# Designing a Minibinder Against a HI0074-Family Nucleotidyltransferase Substrate Binding Protein

The target is a bacterial nucleotidyltransferase substrate binding protein of the HI0074 family.

Target sequence: MSANVQLIWKKIEHLRRMRNYLDYSHEQVLRLIPISDWHQLTPENHETLAAFRVRFSEFQEHLGKVMRAIAREEEQSTEPFSFVLLYMEKLGILDSVEQWKMIRELRNAVNHEYEENEQRLSEFFLALTQAAPDLYKCYTRIIEFCTSSYPAAEDLSAGTS

Starting binder: SNDDDDGGANRVLTSDQAQLIVYKVLLSYKKRKMAELIAAGPGGGNAEKLRKLQERYPIVLAKKEAAEAVMAAKAAQ

Predicted structure:
Amino acid sequence: MSANVQLIWKKIEHLRRMRNYLDYSHEQVLRLIPISDWHQLTPENHETLAAFRVRFSEFQEHLGKVMRAIAREEEQSTEPFSFVLLYMEKLGILDSVEQWKMIRELRNAVNHEYEENEQRLSEFFLALTQAAPDLYKCYTRIIEFCTSSYPAAEDLSAGTS
Amino acid sequence: SNDDDDGGANRVLTSDQAQLIVYKVLLSYKKRKMAELIAAGPGGGNAEKLRKLQERYPIVLAKKEAAEAVMAAKAAQ
């Protein structure tokens, strides 16, 4: 197994942990929405929203890193990143490059607008919760592709917690 | 640069652009959900869920179009 394939499997294990954390935060945010009165949210509610926002952002960013590593192993262009996205669409990992980019813009908008407009933040968090399944689909398809295309990960069970 | 960025600078969105993105995402979700419900068939409450989405979709679409009109008016100044 190539060093790059071993790196891909290591990144996928990191994605699995991030998926679990995002899933928990996603479930917690769903209990808060729709947010009708931002001022009545508790500090714990604000922590829940912040955790979801950060975990969503990090998960999408790390999905991008894994997709680039796959493109590299498949001897495809890895720059600019739009070529990686087009290849992922060709592989069926992404349904649409346009959809991926729209979700990225939403993530950036929420990270930028956080704390500035209560009405818009309510709608932004609703949109984030509705976008998250597209990232989960991408994650699942990455696992399916790598499982069918690459040798199984060698014993890496000695990883630290 | 960001791994999910096409190598261009990440553009800082105006608040109007950010709101437009929100409506695009909400519409995309509703469209996909309606397609899933149609494919699954009407049983198990799916017909009622589908009807509610069909009722709300044009409302969100009108919000998106209004946001687009505001942005177009500002660009013309």
């Amino acid at each position: 197994m190539s060093a790059n394939v071993q790196l891909i499997w290591k990144k996928i294990e990191h994605l699995r942990r991030m998926r679990n954390y995002l899933d928990y935060s996603h479930e917690q945010v769903l209990r808060l929405i729709p947010i009708s009165d931002w001022h009545q949210l508790t500090p714990e509610n604000h922590e829940t929203l912040a955790a979801f926002r950060v975990r969503f952002s990090e998960f999408q960013e790390h999905l991008g890193k894994v997709m680039r590593a796959i493109a590299r192993e498949e001897e495809q262009s890895t720059e600019p990143f739009s070529f990686v996205l087009l290849y992922m669409e060709k592989l069926g990992i992404l349904d649409s490059v346009e959809q991926w980019k729209m979700i990225r813009e939403l993530r950036n908008a929420v990270n930028h607008e956080y704390e500035e407009n209560e009405q818009r933040l309510s709608e932004f968090f609703l949109a984030l919760t509705q976008a998250a399944p597209d990232l989960y689909k991408c994650y699942t398809r990455i696992i399916e592709f790598c499982t069918s295309s690459y040798p199984a990960a060698e014993d890496l069970s000695a990883g630290t917690s | 640069s960001n791994d999910d960025d096409d190598g261009g600078a990440n553009r800082v969105l105006t608040s109007d652009q950010a709101q437009l993105i929100v409506y695009k995402v909400l519409l995309s979700y509703k469209k996909r959900k309606m397609a899933e419900l149609i494919a699954a068939g009407p049983g198990g409450g799916n017909a009622e869920k589908l009807r509610k989405l069909q009722e709300r979709y044009p409302i969100v679409l009108a919000k998106k179009e209004a946001a687009e009109a505001v942005m177009a008016a500002k660009a013309a100044q």

Every structure described here, and the direction of every change in binding, was predicted by computation; none was confirmed by measurement.

## 1. Q19E and L26N

The first design put two substitutions into the starting binder, Q19E and L26N, and the pair was predicted to be deleterious. Both positions lie on the binder's first helix. Q19 had hydrogen-bonded to the target's R120 and E123, whereas E19 kept no lasting contact. L26 had rested against the target's L126 and A127; N26 gave up both and hydrogen-bonded to the target's Q130 instead. A likely reason is that a small polar side chain poorly replaces a greasy one beside leucine and alanine, though the two changes cannot be separated. The starting binder remained the baseline.

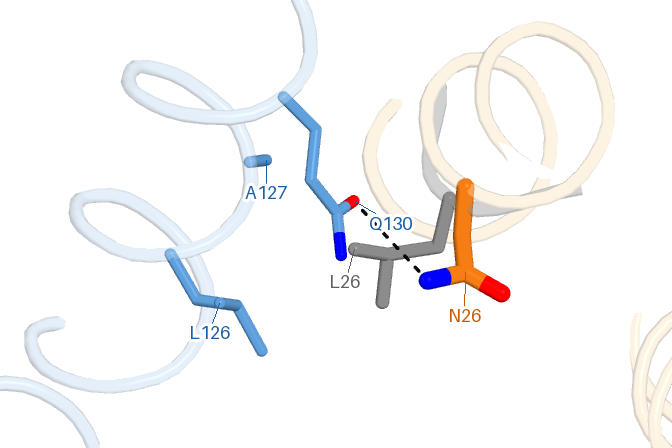
Close-up of L26N, with the old side chain in gray, the new one in orange and the target's L126, A127 and Q130 in blue. In every panel, a dashed line is a polar contact in that particular model; the text goes by what most predictions agree on, which may be fewer bonds.

## 2. I21V and Y29N

Next came I21V with Y29N, both on helix 1, and the modelled interaction got weaker. V21 touched the same target residues as I21 had, E105 and L106, with a slightly smaller side chain. Y29 had lain against the target's Q130. N29 stayed in contact with Q130 and even gained a hydrogen bond to it, so a tally of contacts does not explain the loss. One possible reason is that asparagine lacks tyrosine's broad aromatic ring. Neither substitution was kept.

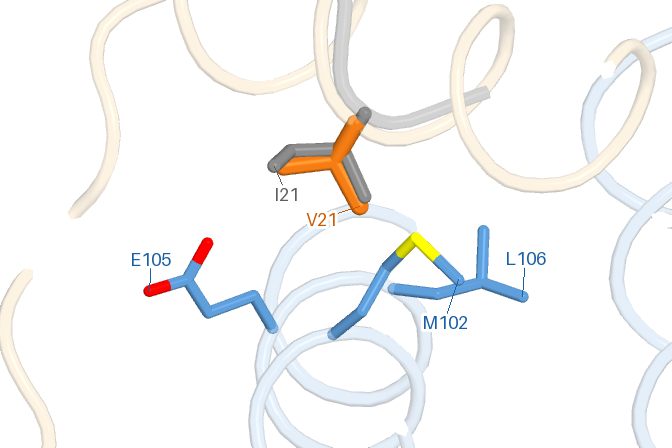
Close-up of I21V beside the target's M102, E105 and L106.

## 3. N2L and D3L

This design changed the binder's flexible N-terminal loop, with N2L and D3L, and was predicted to be neutral. N2 had made only slight contact with the target, but D3 had touched K65 and formed a salt bridge with R68. Leucine cannot form that bridge: L3 merely grazed the target's R104 and R107, and L2 held on to nothing. The neighbouring D4 also lost its contact with R104. That so much could go at so little predicted cost suggests the loop's charge pairing contributed little here. The baseline stayed the same.

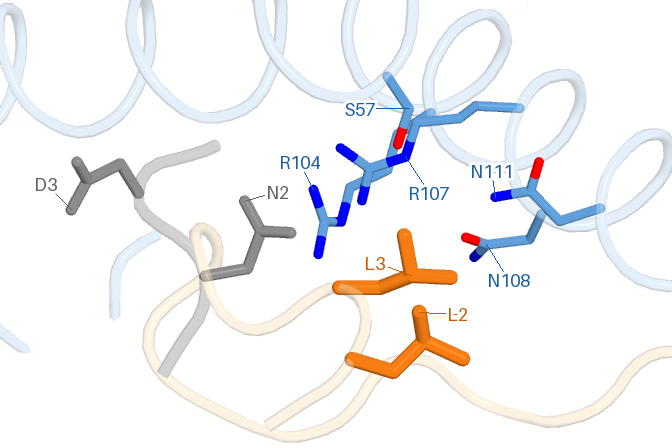
Close-up of N2L and D3L, the old binder laid onto the new pose, with the target's S57, R104, R107, N108 and N111.

## 4. Y29H and K49R

Y29H returned to helix 1, while K49R altered helix 2; together they were predicted to make no real difference. H29 kept the contact with the target's Q130 and added a hydrogen bond to it. Position 49 touched nothing on the target before or after. Elsewhere, D16 lost its salt bridge with the target's R120, while A18 came up against E113. Histidine is aromatic as well as polar, which may be why it replaced tyrosine without a predicted penalty. The design was not carried forward.

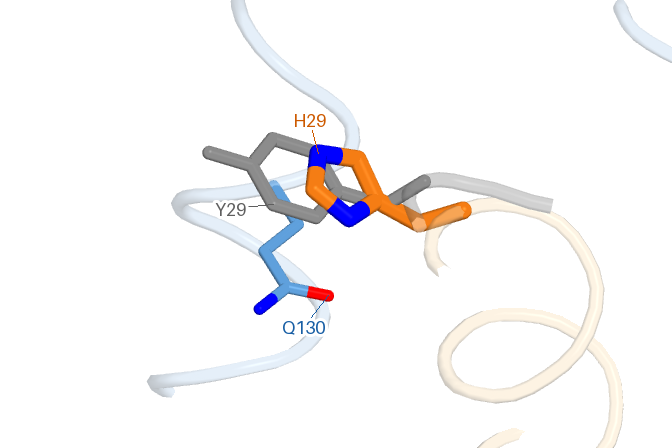
Close-up of Y29H beside the target's Q130.

## 5. D4E and D5N

Two more loop substitutions, D4E and D5N, were also predicted to be neutral. In the baseline, D4 touched the target's F81, W100 and R104 and formed a salt bridge with R107, while its backbone hydrogen-bonded to R104. D5 made its own salt bridge with R104. Afterwards E4 only brushed F81, and N5 only brushed R68 and F81. The binder's pose shifted too, bringing L13 against the target's N108 and A18 against E113. These new contacts may have offset the lost charge pairs. The baseline did not change.

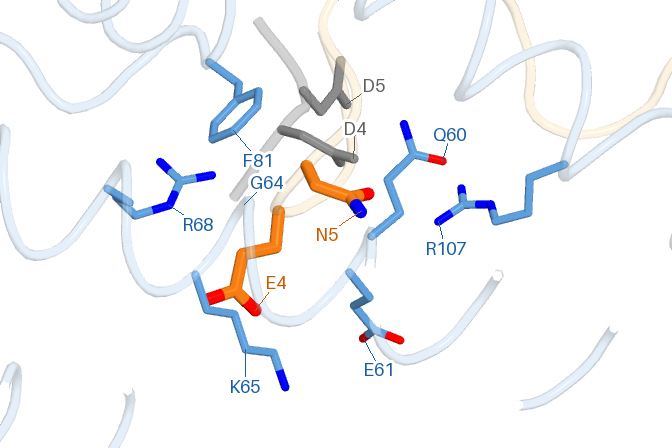
Close-up of D4E and D5N, the old binder laid onto the new pose, with the target's Q60, E61, G64, K65, R68, F81 and R107.

## 6. Y23K and Y29N

Here Y23K was combined with Y29N, both on helix 1, and the result was a predicted loss. K23 did what its charge would suggest: where Y23 had only grazed the target's E123, lysine formed a salt bridge with it. N29 again touched and hydrogen-bonded to Q130. Against that, D16 lost its salt bridge with the target's R120. Y29N had now appeared in two weakened designs, each time with a different partner, which makes it a suspect but does not prove its guilt. Both substitutions were dropped.

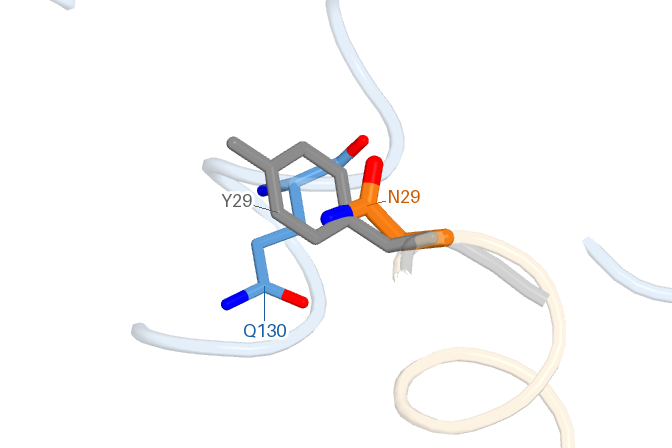
Close-up of Y29N beside the target's Q130.

## 7. D3Q and Q19Y

D3Q in the loop and Q19Y on helix 1 left the predicted binding about where it was. Q3 lost D3's contact with the target's K65 and its salt bridge with R68. Y19 kept the hydrogen bond to E123 and the contact with R120, gave up the hydrogen bond to R120, and reached F124 as well. Tyrosine's larger aromatic side chain plausibly accounts for that extra contact, which may have balanced the losses in the loop. The baseline held.

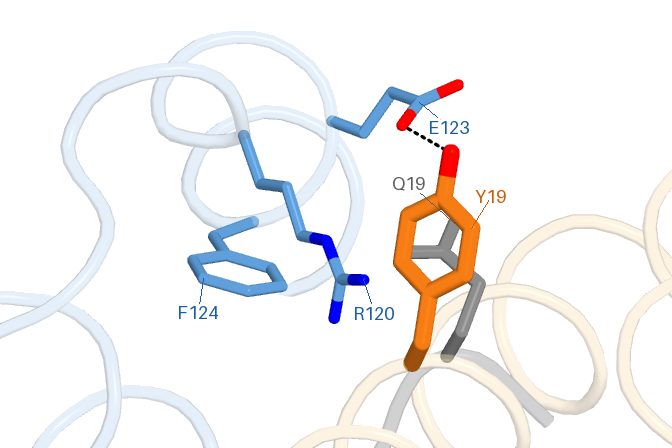
Close-up of Q19Y beside the target's R120, E123 and F124.

## 8. Y29H and E68Q

Y29H was tried again, this time with E68Q on helix 2, and the prediction was once more neutral. H29 stayed against the target's Q130, now without a hydrogen bond. Position 68 had no lasting contact with the target in either form. D16 lost its salt bridge with R120, and S15 exchanged its backbone hydrogen bond to R120 for a hydrogen bond to N117. Across two pairings, then, histidine at 29 looked tolerable, in keeping with its aromatic ring. Neither change was adopted.

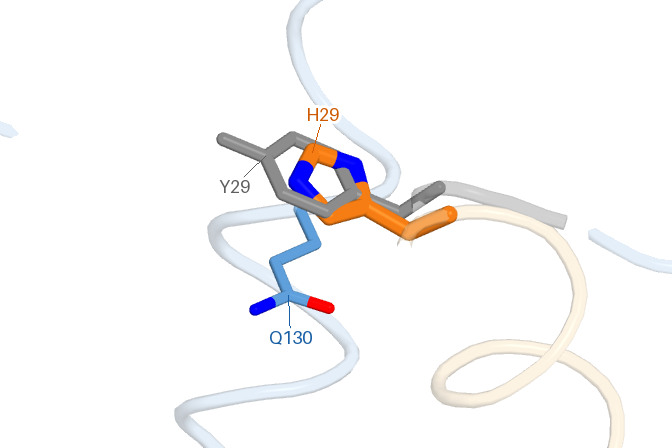
Close-up of Y29H, in its pairing with E68Q, beside the target's Q130.

## 9. D5I and L26H

D5I, in the loop, and L26H, on helix 1, together were predicted to be deleterious. I5 could not keep D5's salt bridge with the target's R104 and only skimmed K65, R68 and F81. H26 still lay against L126 and A127 and gained a hydrogen bond to Q130, so on paper it lost nothing. Even so, histidine is more polar than leucine and may suit that greasy patch less well. The loss of the loop's charge pair could equally have contributed. The baseline was unchanged.

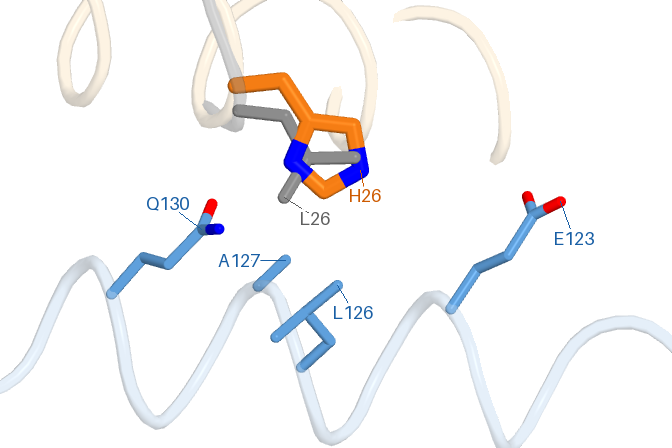
Close-up of L26H beside the target's E123, L126, A127 and Q130.

## 10. V25Y and Y29F

V25Y and Y29F, one helical turn apart on helix 1, were predicted to be beneficial together, and both were carried forward into a new baseline. V25 had touched the target's M102, L106 and A127. Y25 kept all three and extended to Q130 and A131. F29 stayed against Q130, as Y29 had. The larger aromatic side chain at 25 probably accounts for much of the gain, since it added contacts where F29 added none, but the pair was never split. The improvement came even though D16 lost its salt bridge with the target's R120.

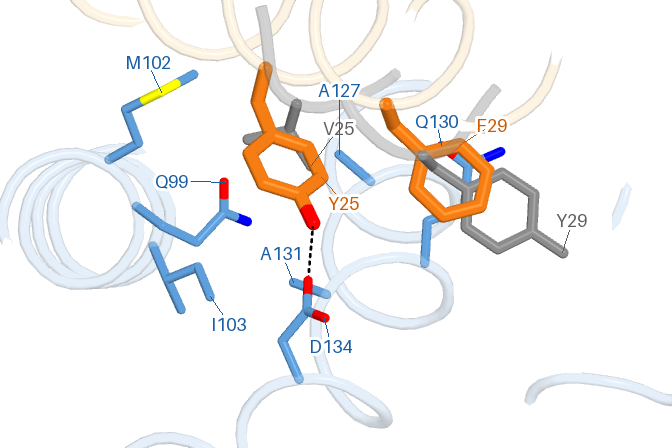
Close-up of V25Y and Y29F with the target's Q99, M102, I103, A127, Q130, A131 and D134.

## 11. N2Q and S15K

Built on the new baseline, N2Q and S15K were predicted to be strongly deleterious. Q2 lost the faint contact N2 had made with the target's E61 and R104, a small change. S15, at the start of helix 1, had hydrogen-bonded to the target's E113; K15 still touched E113 but no longer made that bond. Opposite charges ought to favour lysine next to glutamate, so the contacts do not explain so large a drop. The baseline from trial 10 stood.

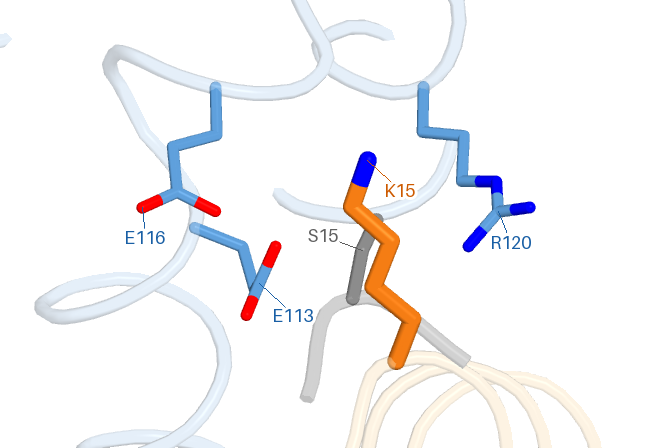
Close-up of S15K beside the target's E113, E116 and R120.

## 12. V22S and F29W

V22S and F29W, both on helix 1, brought a large predicted loss. V22 had touched the target's L106, E123 and F124, while S22 kept only F124. W29 remained against Q130. D16 regained its salt bridge with the target's R120, yet that did not rescue the design. Serine is smaller and more polar than valine, which plausibly weakened the greasy contact, though the bulkier tryptophan may share the blame. Neither was retained.

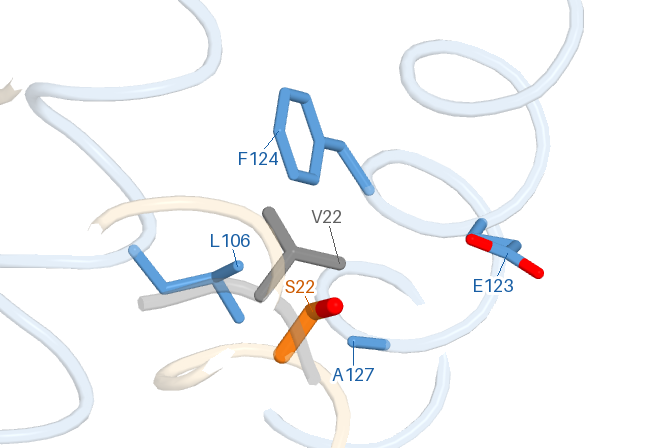
Close-up of V22S beside the target's L106, E123, F124 and A127.

## 13. A18D and Y25E

A18D and Y25E placed two acids on helix 1, and the pair was predicted to be severely deleterious. In the baseline, A18 sat against the target's A109 and E113, and Y25 against M102, L106, A127, Q130 and A131. For the new design the modelling gave no trustworthy placement of the binder, so its contacts cannot be read. A plausible reason is that a charged glutamate is badly suited to the mostly greasy surroundings that Y25 had filled. The baseline was untouched.

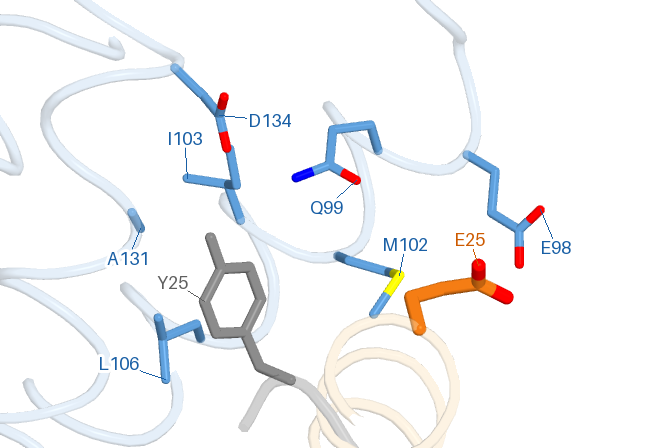
Close-up of Y25E, the variant laid onto the earlier design's pose, with the target's E98, Q99, M102, I103, L106, A131 and D134.

## 14. Q19H and A67L

Q19H on helix 1 and A67L on helix 2 gave a predicted gain, and both joined the baseline. Q19 had touched and hydrogen-bonded to the target's R120; H19 kept the contact but made its hydrogen bond to E123. L67 added only a light touch on R120. D16 recovered its salt bridge with R120, and Y25 reached I103, while L13, A18 and V22 each lost a contact. Histidine's polar aromatic ring may suit this mixed-charge spot, but the pairing leaves its share of the credit open.

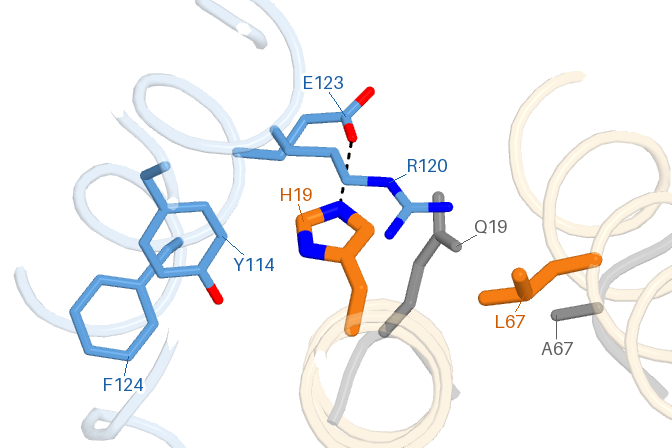
Close-up of Q19H and A67L with the target's Y114, R120, E123 and F124.

## 15. H19Q and K52R

H19Q restored the original residue at 19, alongside K52R on helix 2, and the modelled interaction became weaker. Q19 made the same contacts as H19, touching the target's R120 and hydrogen-bonding to E123, but Y23 lost its own hydrogen bond to E123. Position 52 touched nothing in either form. That points towards H19 as the more important change, although the direct contacts do not show why, and K52R was not tested alone. H19 and K52 stayed.

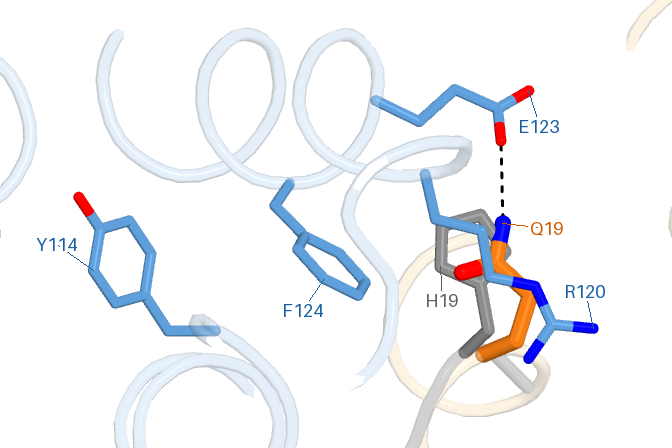
Close-up of H19Q beside the target's Y114, R120, E123 and F124.

## 16. R11Q and L13F

R11Q and L13F, both in the loop before helix 1, were predicted to be neutral. Q11 lost R11's faint contact with the target's N108. F13 settled against N108 and A109, where L13 had held nothing steadily, and H19 gained a contact with and hydrogen bond to Y114. The larger phenylalanine probably explains the added loop contact, but extra contact brought no predicted benefit. The baseline remained the design from trial 14.

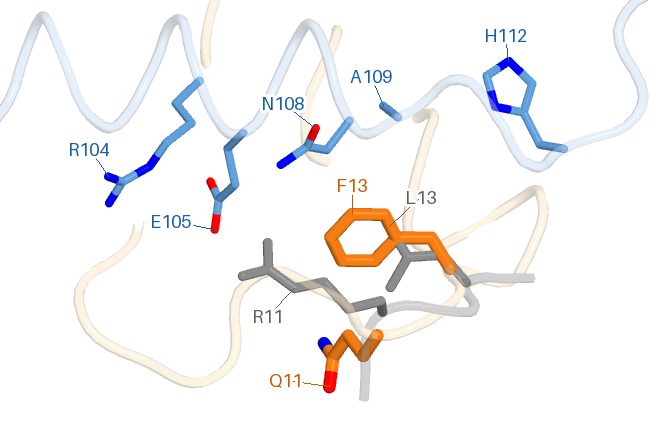
Close-up of R11Q and L13F with the target's R104, E105, N108, A109 and H112.

## The final design

The best design overall was therefore the one from trial 14, carrying Q19H, V25Y, Y29F and A67L. It was predicted to be a large improvement on the starting binder.

Final binder: SNDDDDGGANRVLTSDQAHLIVYKYLLSFKKRKMAELIAAGPGGGNAEKLRKLQERYPIVLAKKEALEAVMAAKAAQ

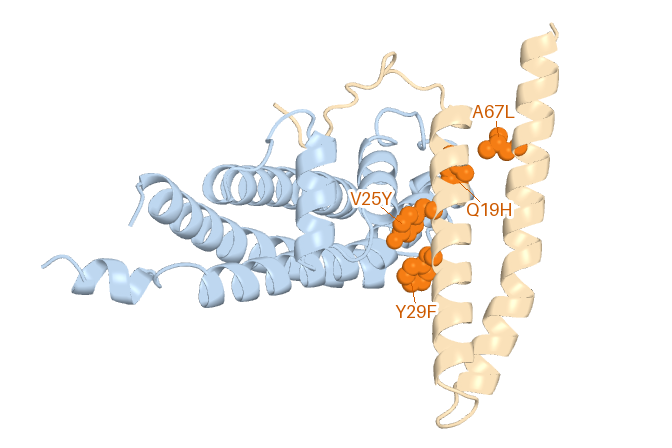
The whole final complex, with the target in pale blue, the binder in pale orange and the side chains that differ from the start as orange spheres.

## What this target wants from a binder

The predictions favor a binder whose first helix carries the interface. Position 25 wants a large aromatic side chain: tyrosine spans the target's M102, I103, L106, A127 and A131, and glutamate there was part of a collapse. Positions 22 and 26 appear to want greasy residues, valine near F124 and leucine near L126 and A127; every polar replacement tried came with a predicted loss, though always in company.

Position 29, beside Q130, seems to prefer an aromatic ring. Phenylalanine was part of a gain, histidine was tolerated twice, and asparagine was in two losing pairs. Tryptophan's poor result came with V22S, so it remains unresolved. At position 19, near R120 and E123, histidine looks best, tyrosine acceptable and glutamate doubtful.

Charge helps frame the site, with D16 facing R120 and R32 facing D134, but D16's bridge disappeared in several neutral designs and in one improved one, so it is not decisive. The N-terminal loop tolerated most changes. The combinations to avoid are acids at 18 and 25, and lysine at 15 with N2Q, whose large predicted loss remains unexplained.